User: How can a helical minibinder grip a site made mostly of loops, where charged side chains sit among aromatic rings and polar backbone groups? The target is a protein-serine/threonine phosphatase from Branchiostoma.

Target sequence: MAYYRVNDHLYFSNAVSARDLDKLLYLKITCIINATQRQQSAQHPSIDFHRISVADSPQEDILKHLDRATNIIHETARRSGRALVHCKSGVSRAATICIAYVMKYQNLSLREAHDVVRKARWAIRPNDGFWEQLMTYEKRLRHTNSVEFITIQSLRLPSVYRQEYSNMNQL

Starting binder: MVEKLIKIFKKLRKIFRKLKKMLKKDPGNEELKDMADFVKNILFDLADVLYEESKDDEKDLKEFLKAFPIFIKDDKN

The two are predicted to dock like this:
Amino acid sequence: MAYYRVNDHLYFSNAVSARDLDKLLYLKITCIINATQRQQSAQHPSIDFHRISVADSPQEDILKHLDRATNIIHETARRSGRALVHCKSGVSRAATICIAYVMKYQNLSLREAHDVVRKARWAIRPNDGFWEQLMTYEKRLRHTNSVEFITIQSLRLPSVYRQEYSNMNQL
Amino acid sequence: MVEKLIKIFKKLRKIFRKLKKMLKKDPGNEELKDMADFVKNILFDLADVLYEESKDDEKDLKEFLKAFPIFIKDDKN
Repeated sequence: MAYYRVNDHLYFSNAVSARDLDKLLYLKITCIINATQRQQSAQHPSIDFHRISVADSPQEDILKHLDRATNIIHETARRSGRALVHCKSGVSRAATICIAYVMKYQNLSLREAHDVVRKARWAIRPNDGFWEQLMTYEKRLRHTNSVEFITIQSLRLPSVYRQEYSNMNQL
Repeated sequence: MVEKLIKIFKKLRKIFRKLKKMLKKDPGNEELKDMADFVKNILFDLADVLYEESKDDEKDLKEFLKAFPIFIKDDKN
């Protein structure tokens, strides 16, 4: 099963991977952030557990959880531990939290933080509401925005995807 | 090889679209939700493989990206 390494202290995954205790112990995971309402994670005395109960919906408020979530990751890293952030598919909720962490604690723009997390998993795609909330979080942290929504051939998408889709003849 | 994987991706994408359409007609159906989520997980896992197999060949990457834009423009409820 896939575990996407953002840095030495941060991984993310889907829910299936987050239930495989042997793999989590092998990766020396010491903290799980479960970004789902109902999915289960592996349980073990050496692994701290935190639930951030959010649905993968543009209308869900993930922004109100980002300071707590990113601080849990940061404190885990300060203790030389490793955090696993997961949701159901590992592409929206978990990716959003990882992007927020990188932006805040590595002092990067949203565009740069997305690039960092996308190197771990190219297919990440926070839903559009989560993109709006990440832009709000960036404005709070940095007083500017590095990402906006654009339209390419009837596709409305965050500008981080501009390069990949602007050079195509047809979509 | 990449061409075969893209064909498989497109077939799974059609199945996913059918499941999402069925869910719109029956939004409380937990079995349909689980099936749609399972296919979605496979699609994203396959997308990871396809990117790694196509990223160093301009033609392959363009063909993959043409197949992939639907997941970016999600019609989620």

Reply: It has to cover greasy surfaces while giving polar groups partners to replace the water they lose. Every structure and binding outcome here is computed, not measured. Each mutant is made from, and compared with, the best binder so far: the working design.

User: Is binding lost with Leu65Gln?

Reply: Yes, predicted binding declines. On binder helix 3, leucine lies against the target's Trp122, Tyr165 and Met168. Of these, glutamine keeps only Trp122, and it hydrogen-bonds to target Asn167 as the binder shifts. That repositioning may be the cost.

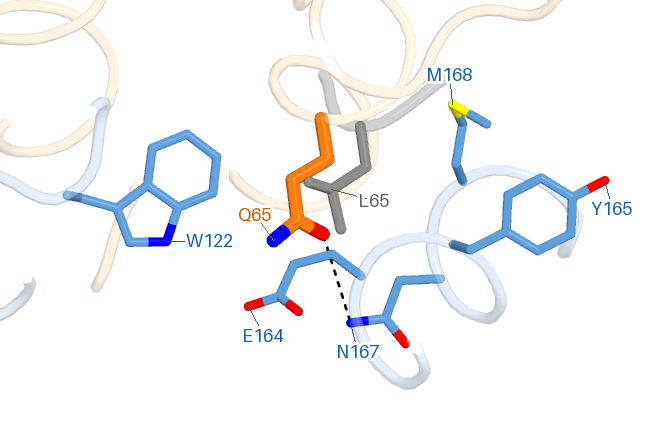
Leu65Gln near target Trp122, Tyr165, Asn167 and Met168, with the old side chain gray, the new one orange and target residues blue. These views use one predicted model apiece and draw its polar contacts as dashes; the description keeps to bonds found in a majority of the models.

User: Is Phe44His with Lys73Arg likely to harm binding?

Reply: Yes, it's predicted to be very harmful. Phe44, on helix 2, covers target Val91 and Ala123, while Lys73, on helix 3, meets target Leu155. The mutant cannot be placed reliably, so its contacts are unknown. Polar histidine may suit that greasy patch poorly, but either edit could be responsible.

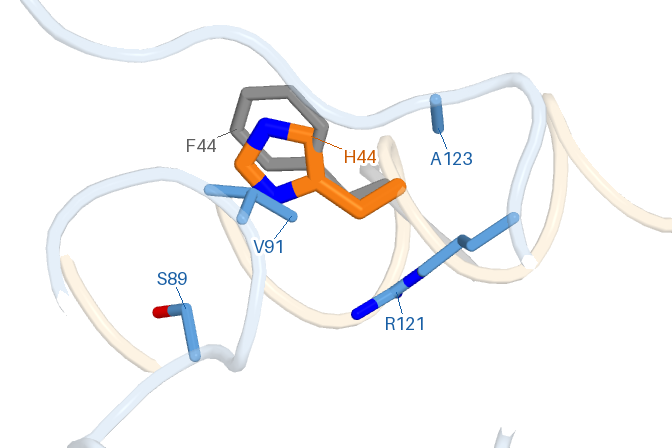
Phe44His near target Val91 and Ala123.

User: What happens if we go with Asp34Asn and Tyr51Arg?

Reply: Modelled binding gets weaker. Both sit on helix 2, where position 34 has no lasting target contact either way. Arginine still meets target Trp122, perhaps less snugly than tyrosine's ring, though the edits aren't separated.

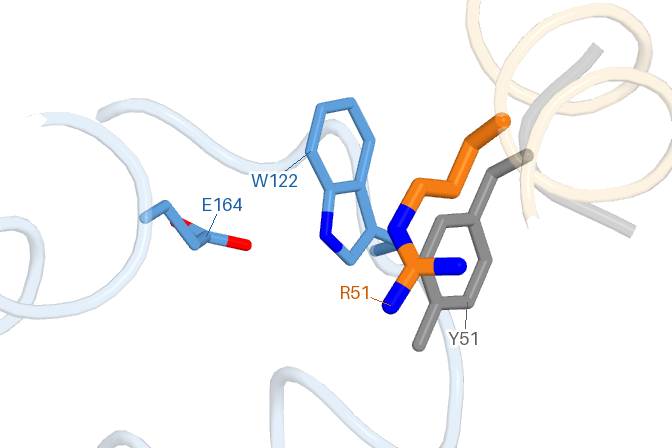
Tyr51Arg near target Trp122 and Glu164.

User: Is binding lost with Lys76Tyr?

Reply: No, a gain is predicted, and this becomes the working design. The lysine on helix 3 has no regular partner, whereas tyrosine rests against target Asn127 and Asp128. Binder Asp48 also trades a hydrogen bond with target Tyr4 for one with the target's Trp122 backbone. The added surface apparently outweighs losses elsewhere, including binder Lys40's salt bridge to target Asp56.

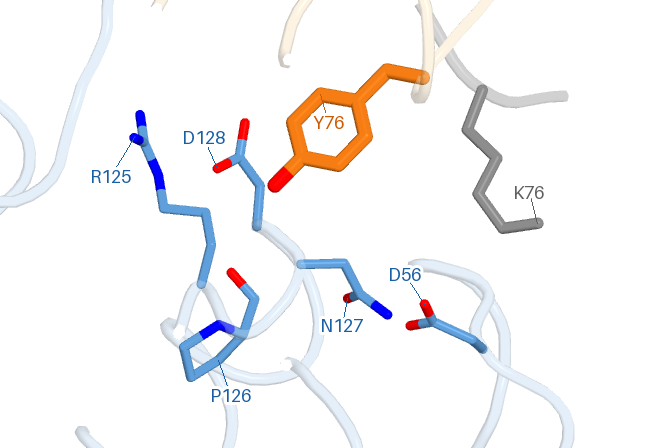
Lys76Tyr near target Asp56, Asn127 and Asp128.

User: Is Phe68Tyr likely to be harmful?

Reply: No, it's expected to be neutral, and it isn't kept. Either ring reaches from helix 3 to target Trp122, and the added hydroxyl finds no target partner here.

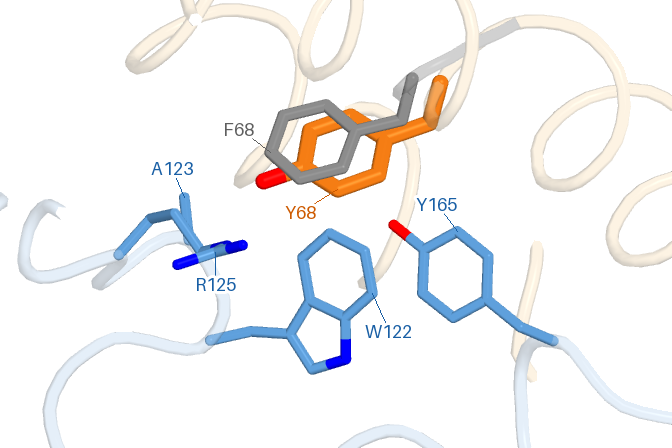
Phe68Tyr near target Trp122 and Ala123.

User: What happens to binding with Glu58Asp?

Reply: It gets much weaker in the prediction, and the binder sits differently. Neither acid at this helix 3 position holds on to the target, so direct contacts don't explain it.

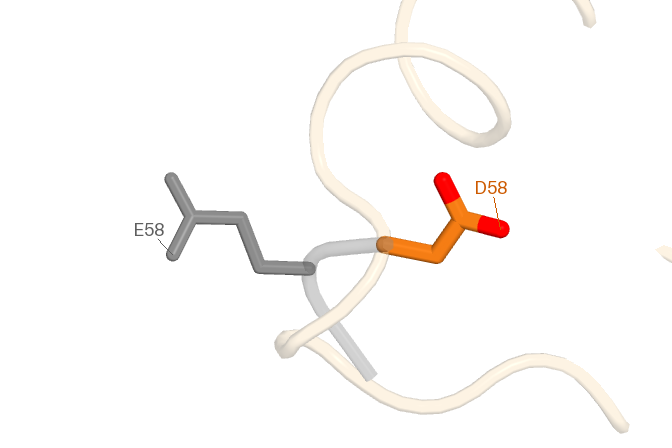
Glu58Asp, with the old binder overlaid on the new pose and no target residue close enough to draw.

User: Do we lose binding with Asp75Phe?

Reply: No, predicted binding improves, and the edit is kept. Aspartate on helix 3 has no stable target contact, and phenylalanine only grazes target Asp56 and Val91. However, binder Tyr76 gains hydrogen bonds to the target's Ser92 and Arg125 backbone, as does binder Lys40 to target Ser89. Removing a negative charge near target Asp56 may help this region settle.

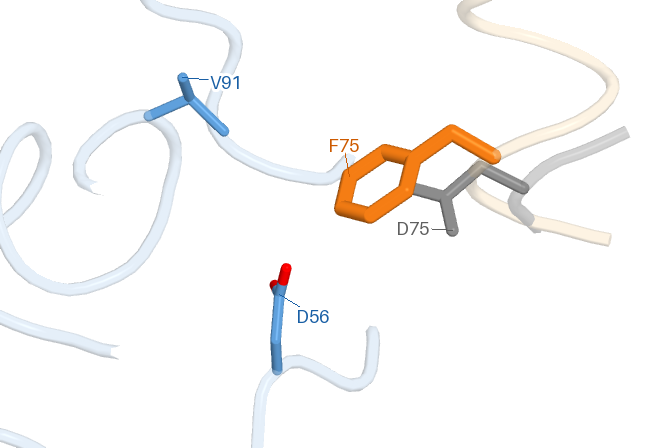
Asp75Phe near target Asp56 and Val91.

User: Is Phe68Val likely to hurt?

Reply: Yes, computed binding falls sharply. The ring leans on target Trp122, which the shorter valine scarcely reaches. The hydrogen bonds to target Ser89 and Ser92 also disappear, suggesting that a large side chain here steadies the wider interface.

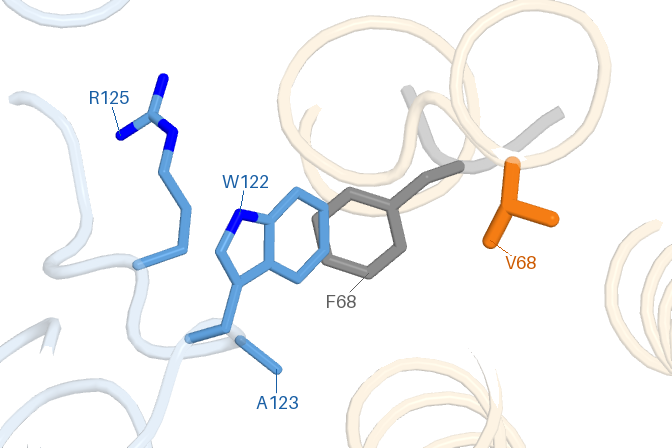
Phe68Val near target Trp122, Ala123 and Arg125.

User: What if we combine Lys62Gln, Leu65Ile and Phe68Tyr?

Reply: Predicted binding improves, and these helix 3 edits all join the working design. Glutamine touches target Asn167 more lightly than lysine, and isoleucine preserves leucine's contacts with target Trp122 and Glu164. Tyrosine stays against Trp122 and now also meets target Ala123, hydrogen-bonding to its backbone. That bond may help, but Phe68Tyr alone is neutral in an earlier design, so the credit belongs to the combination.

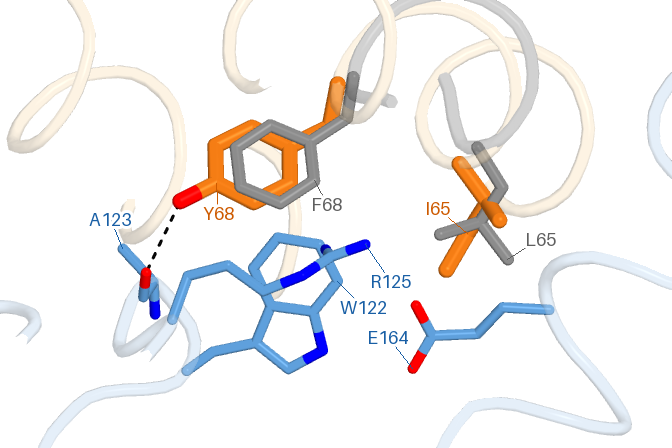
Leu65Ile and Phe68Tyr near target Trp122, Ala123 and Glu164.

User: Is binding lost with Gln62Trp and Pro69Val?

Reply: Yes, it declines in the model. On helix 3, tryptophan covers target Asn167 and Met168, where glutamine only brushes Asn167. Valine keeps proline's contact with target Tyr165 and adds Met168. Elsewhere, contacts with target Lys88 and Ser89 grow, but the hydrogen bond to target Tyr4 and binder Tyr68's packing against target Ala123 go. Added bulk may disturb the fit.

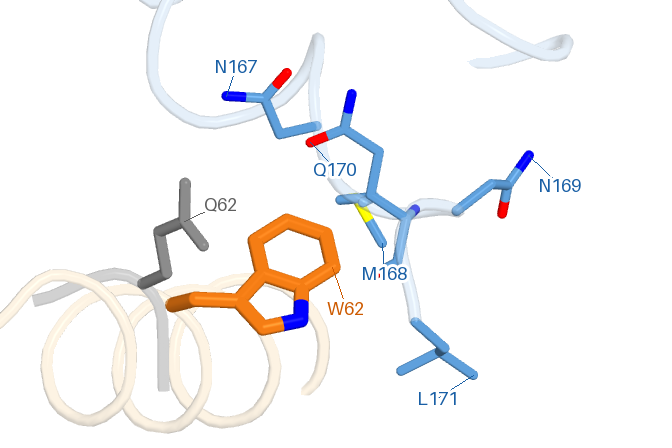
Gln62Trp near target Asn167 and Met168.

User: Are Phe64Leu and Ile70Leu likely to be harmful?

Reply: No, they're predicted to be beneficial, and both carry forward. On helix 3, Leu64 meets target Trp122 as phenylalanine does, while position 70 has no persistent target contact before or after. Binder Ile65 loses touch with Trp122. These contacts leave the gain unexplained.

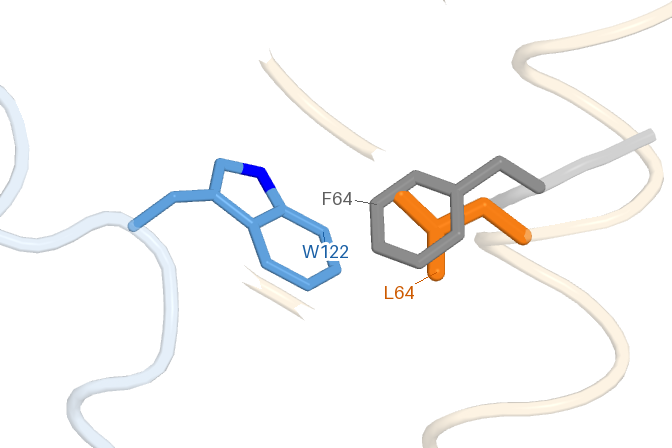
Phe64Leu beside target Trp122.

User: What happens if we go with Glu53Lys?

Reply: Nothing really; predicted binding is roughly unchanged, so glutamate stays. Neither residue engages the target from this spot on helix 2, which probably explains why reversing the charge matters little.

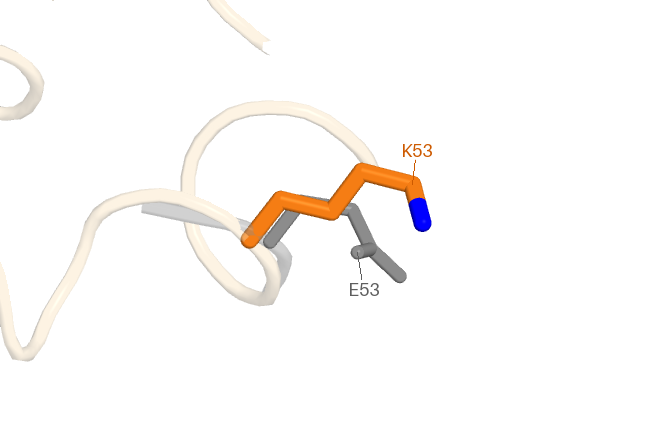
Glu53Lys, with no target residue close enough to draw.

User: Is binding lost with Asp48Glu, Tyr68Phe and Pro69Arg?

Reply: No, it's preserved in the prediction, and the working design stands. On helix 2, glutamate keeps aspartate's hydrogen bonds to the backbone of target Trp122 and Ala123, but loses the salt bridge to target Arg121. Phenylalanine retains the ring contacts without tyrosine's hydrogen bond. Arginine meets target Tyr165, like proline, and adds target Leu155. Gains and losses may cancel.

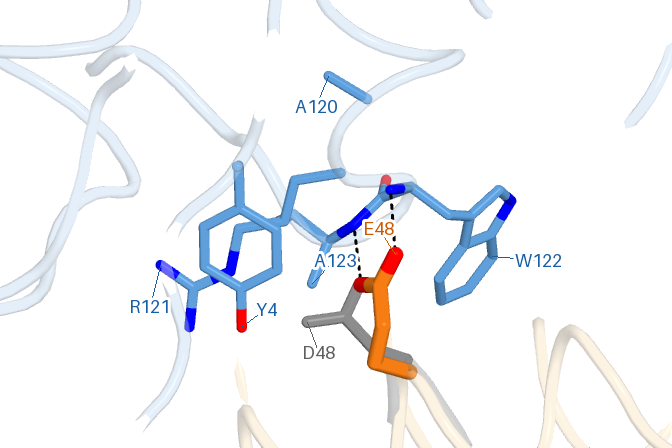
Asp48Glu near target Arg121, Trp122 and Ala123.

User: Is Lys33Glu with Leu43Ile likely to do harm?

Reply: Yes, much weaker binding is expected. Neither helix 2 position consistently touches the target, before or after. Yet binder Lys40 and Tyr76 lose their hydrogen bonds to target Ser89 and Ser92, respectively, while binder Asn41 gains one to Ser89. The effect seems indirect and can't be assigned to either edit.

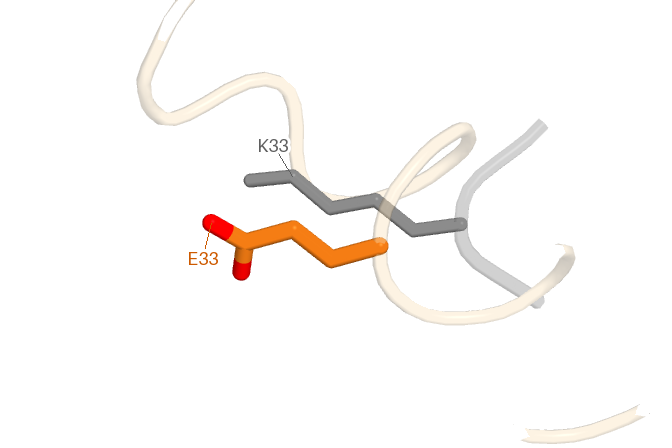
Lys33Glu, with no target residue near enough to show.

User: What happens to binding with Ile65Asn?

Reply: It's predicted to stay about the same, and isoleucine remains. Asparagine keeps the contact with target Glu164 but gives up target Tyr165 and Met168. A polar residue is therefore tolerated here, so polarity alone is unlikely to explain the Leu65Gln result.

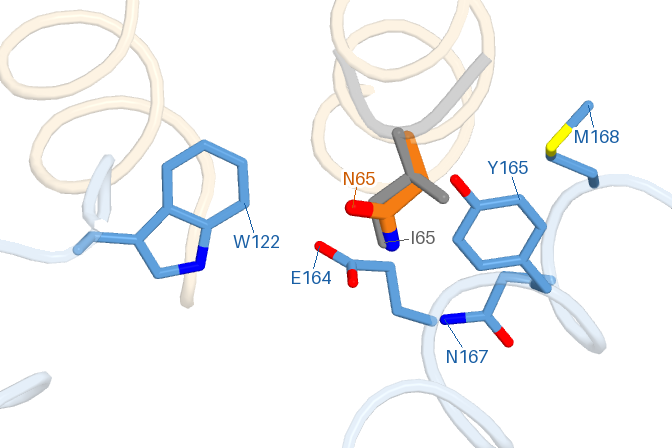
Ile65Asn near target Glu164, Tyr165 and Met168.

User: Do we lose binding with Lys7Gln and Glu53Lys?

Reply: No, modelled binding is preserved, though neither edit is adopted. Old and new residues alike, on helices 1 and 2, lack sustained contact with the target.

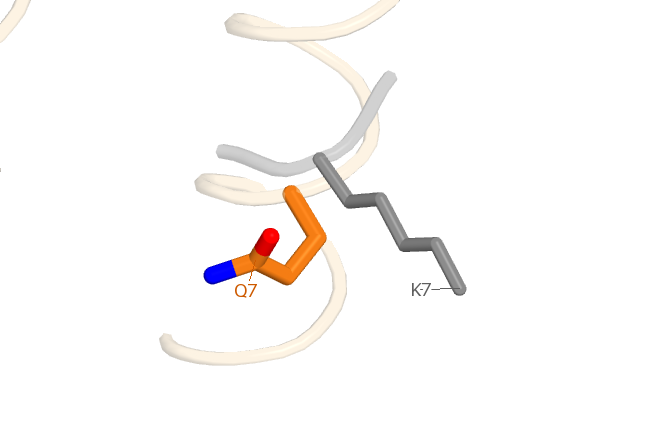
Lys7Gln, with no target residue close enough to draw.

User: Which design comes out best overall?

Reply: The working design carrying Lys62Gln, Phe64Leu, Leu65Ile, Phe68Tyr, Ile70Leu, Asp75Phe and Lys76Tyr. It is predicted to bind far better than the starting binder, and its interface is modelled with confidence.

Final sequence: MVEKLIKIFKKLRKIFRKLKKMLKKDPGNEELKDMADFVKNILFDLADVLYEESKDDEKDLQELIKAYPLFIKDFYN

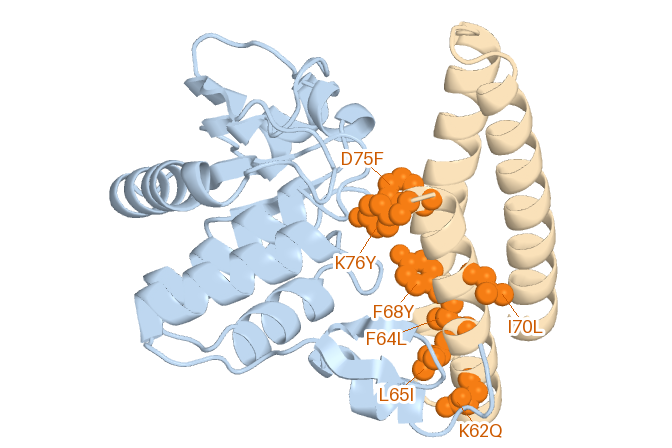
The final complex, with the target pale blue, the binder pale orange and side chains that differ from the start as orange spheres.

User: What does this target want from a binder?

Reply: The predictions favor surrounding target Trp122 with the binder's Ala47, Tyr51, Leu64 and an aromatic ring at 68, either tyrosine or phenylalanine. Nearby, they favor an acid at binder position 48 to accept hydrogen bonds from the target backbone. The binder's Asp45 and Asp48 pair with target Arg121, its Asp37 pairs with target Lys88, and its Phe44 covers target Ser89 and Val91.

The clearest individual gains come from aromatic residues at binder positions 75 and 76: phenylalanine replacing an acid near target Asp56, and tyrosine supplying both surface and hydrogen bonds around target Ser92, Arg125 and Asn127.

The predictions argue against Phe68Val, Leu65Gln and Glu58Asp. They also disfavor Phe44His, Tyr51Arg and extra bulk at 62 and 69, although that evidence comes from paired edits. Positions without direct contacts deserve care too, since edits there can sharply weaken predicted binding.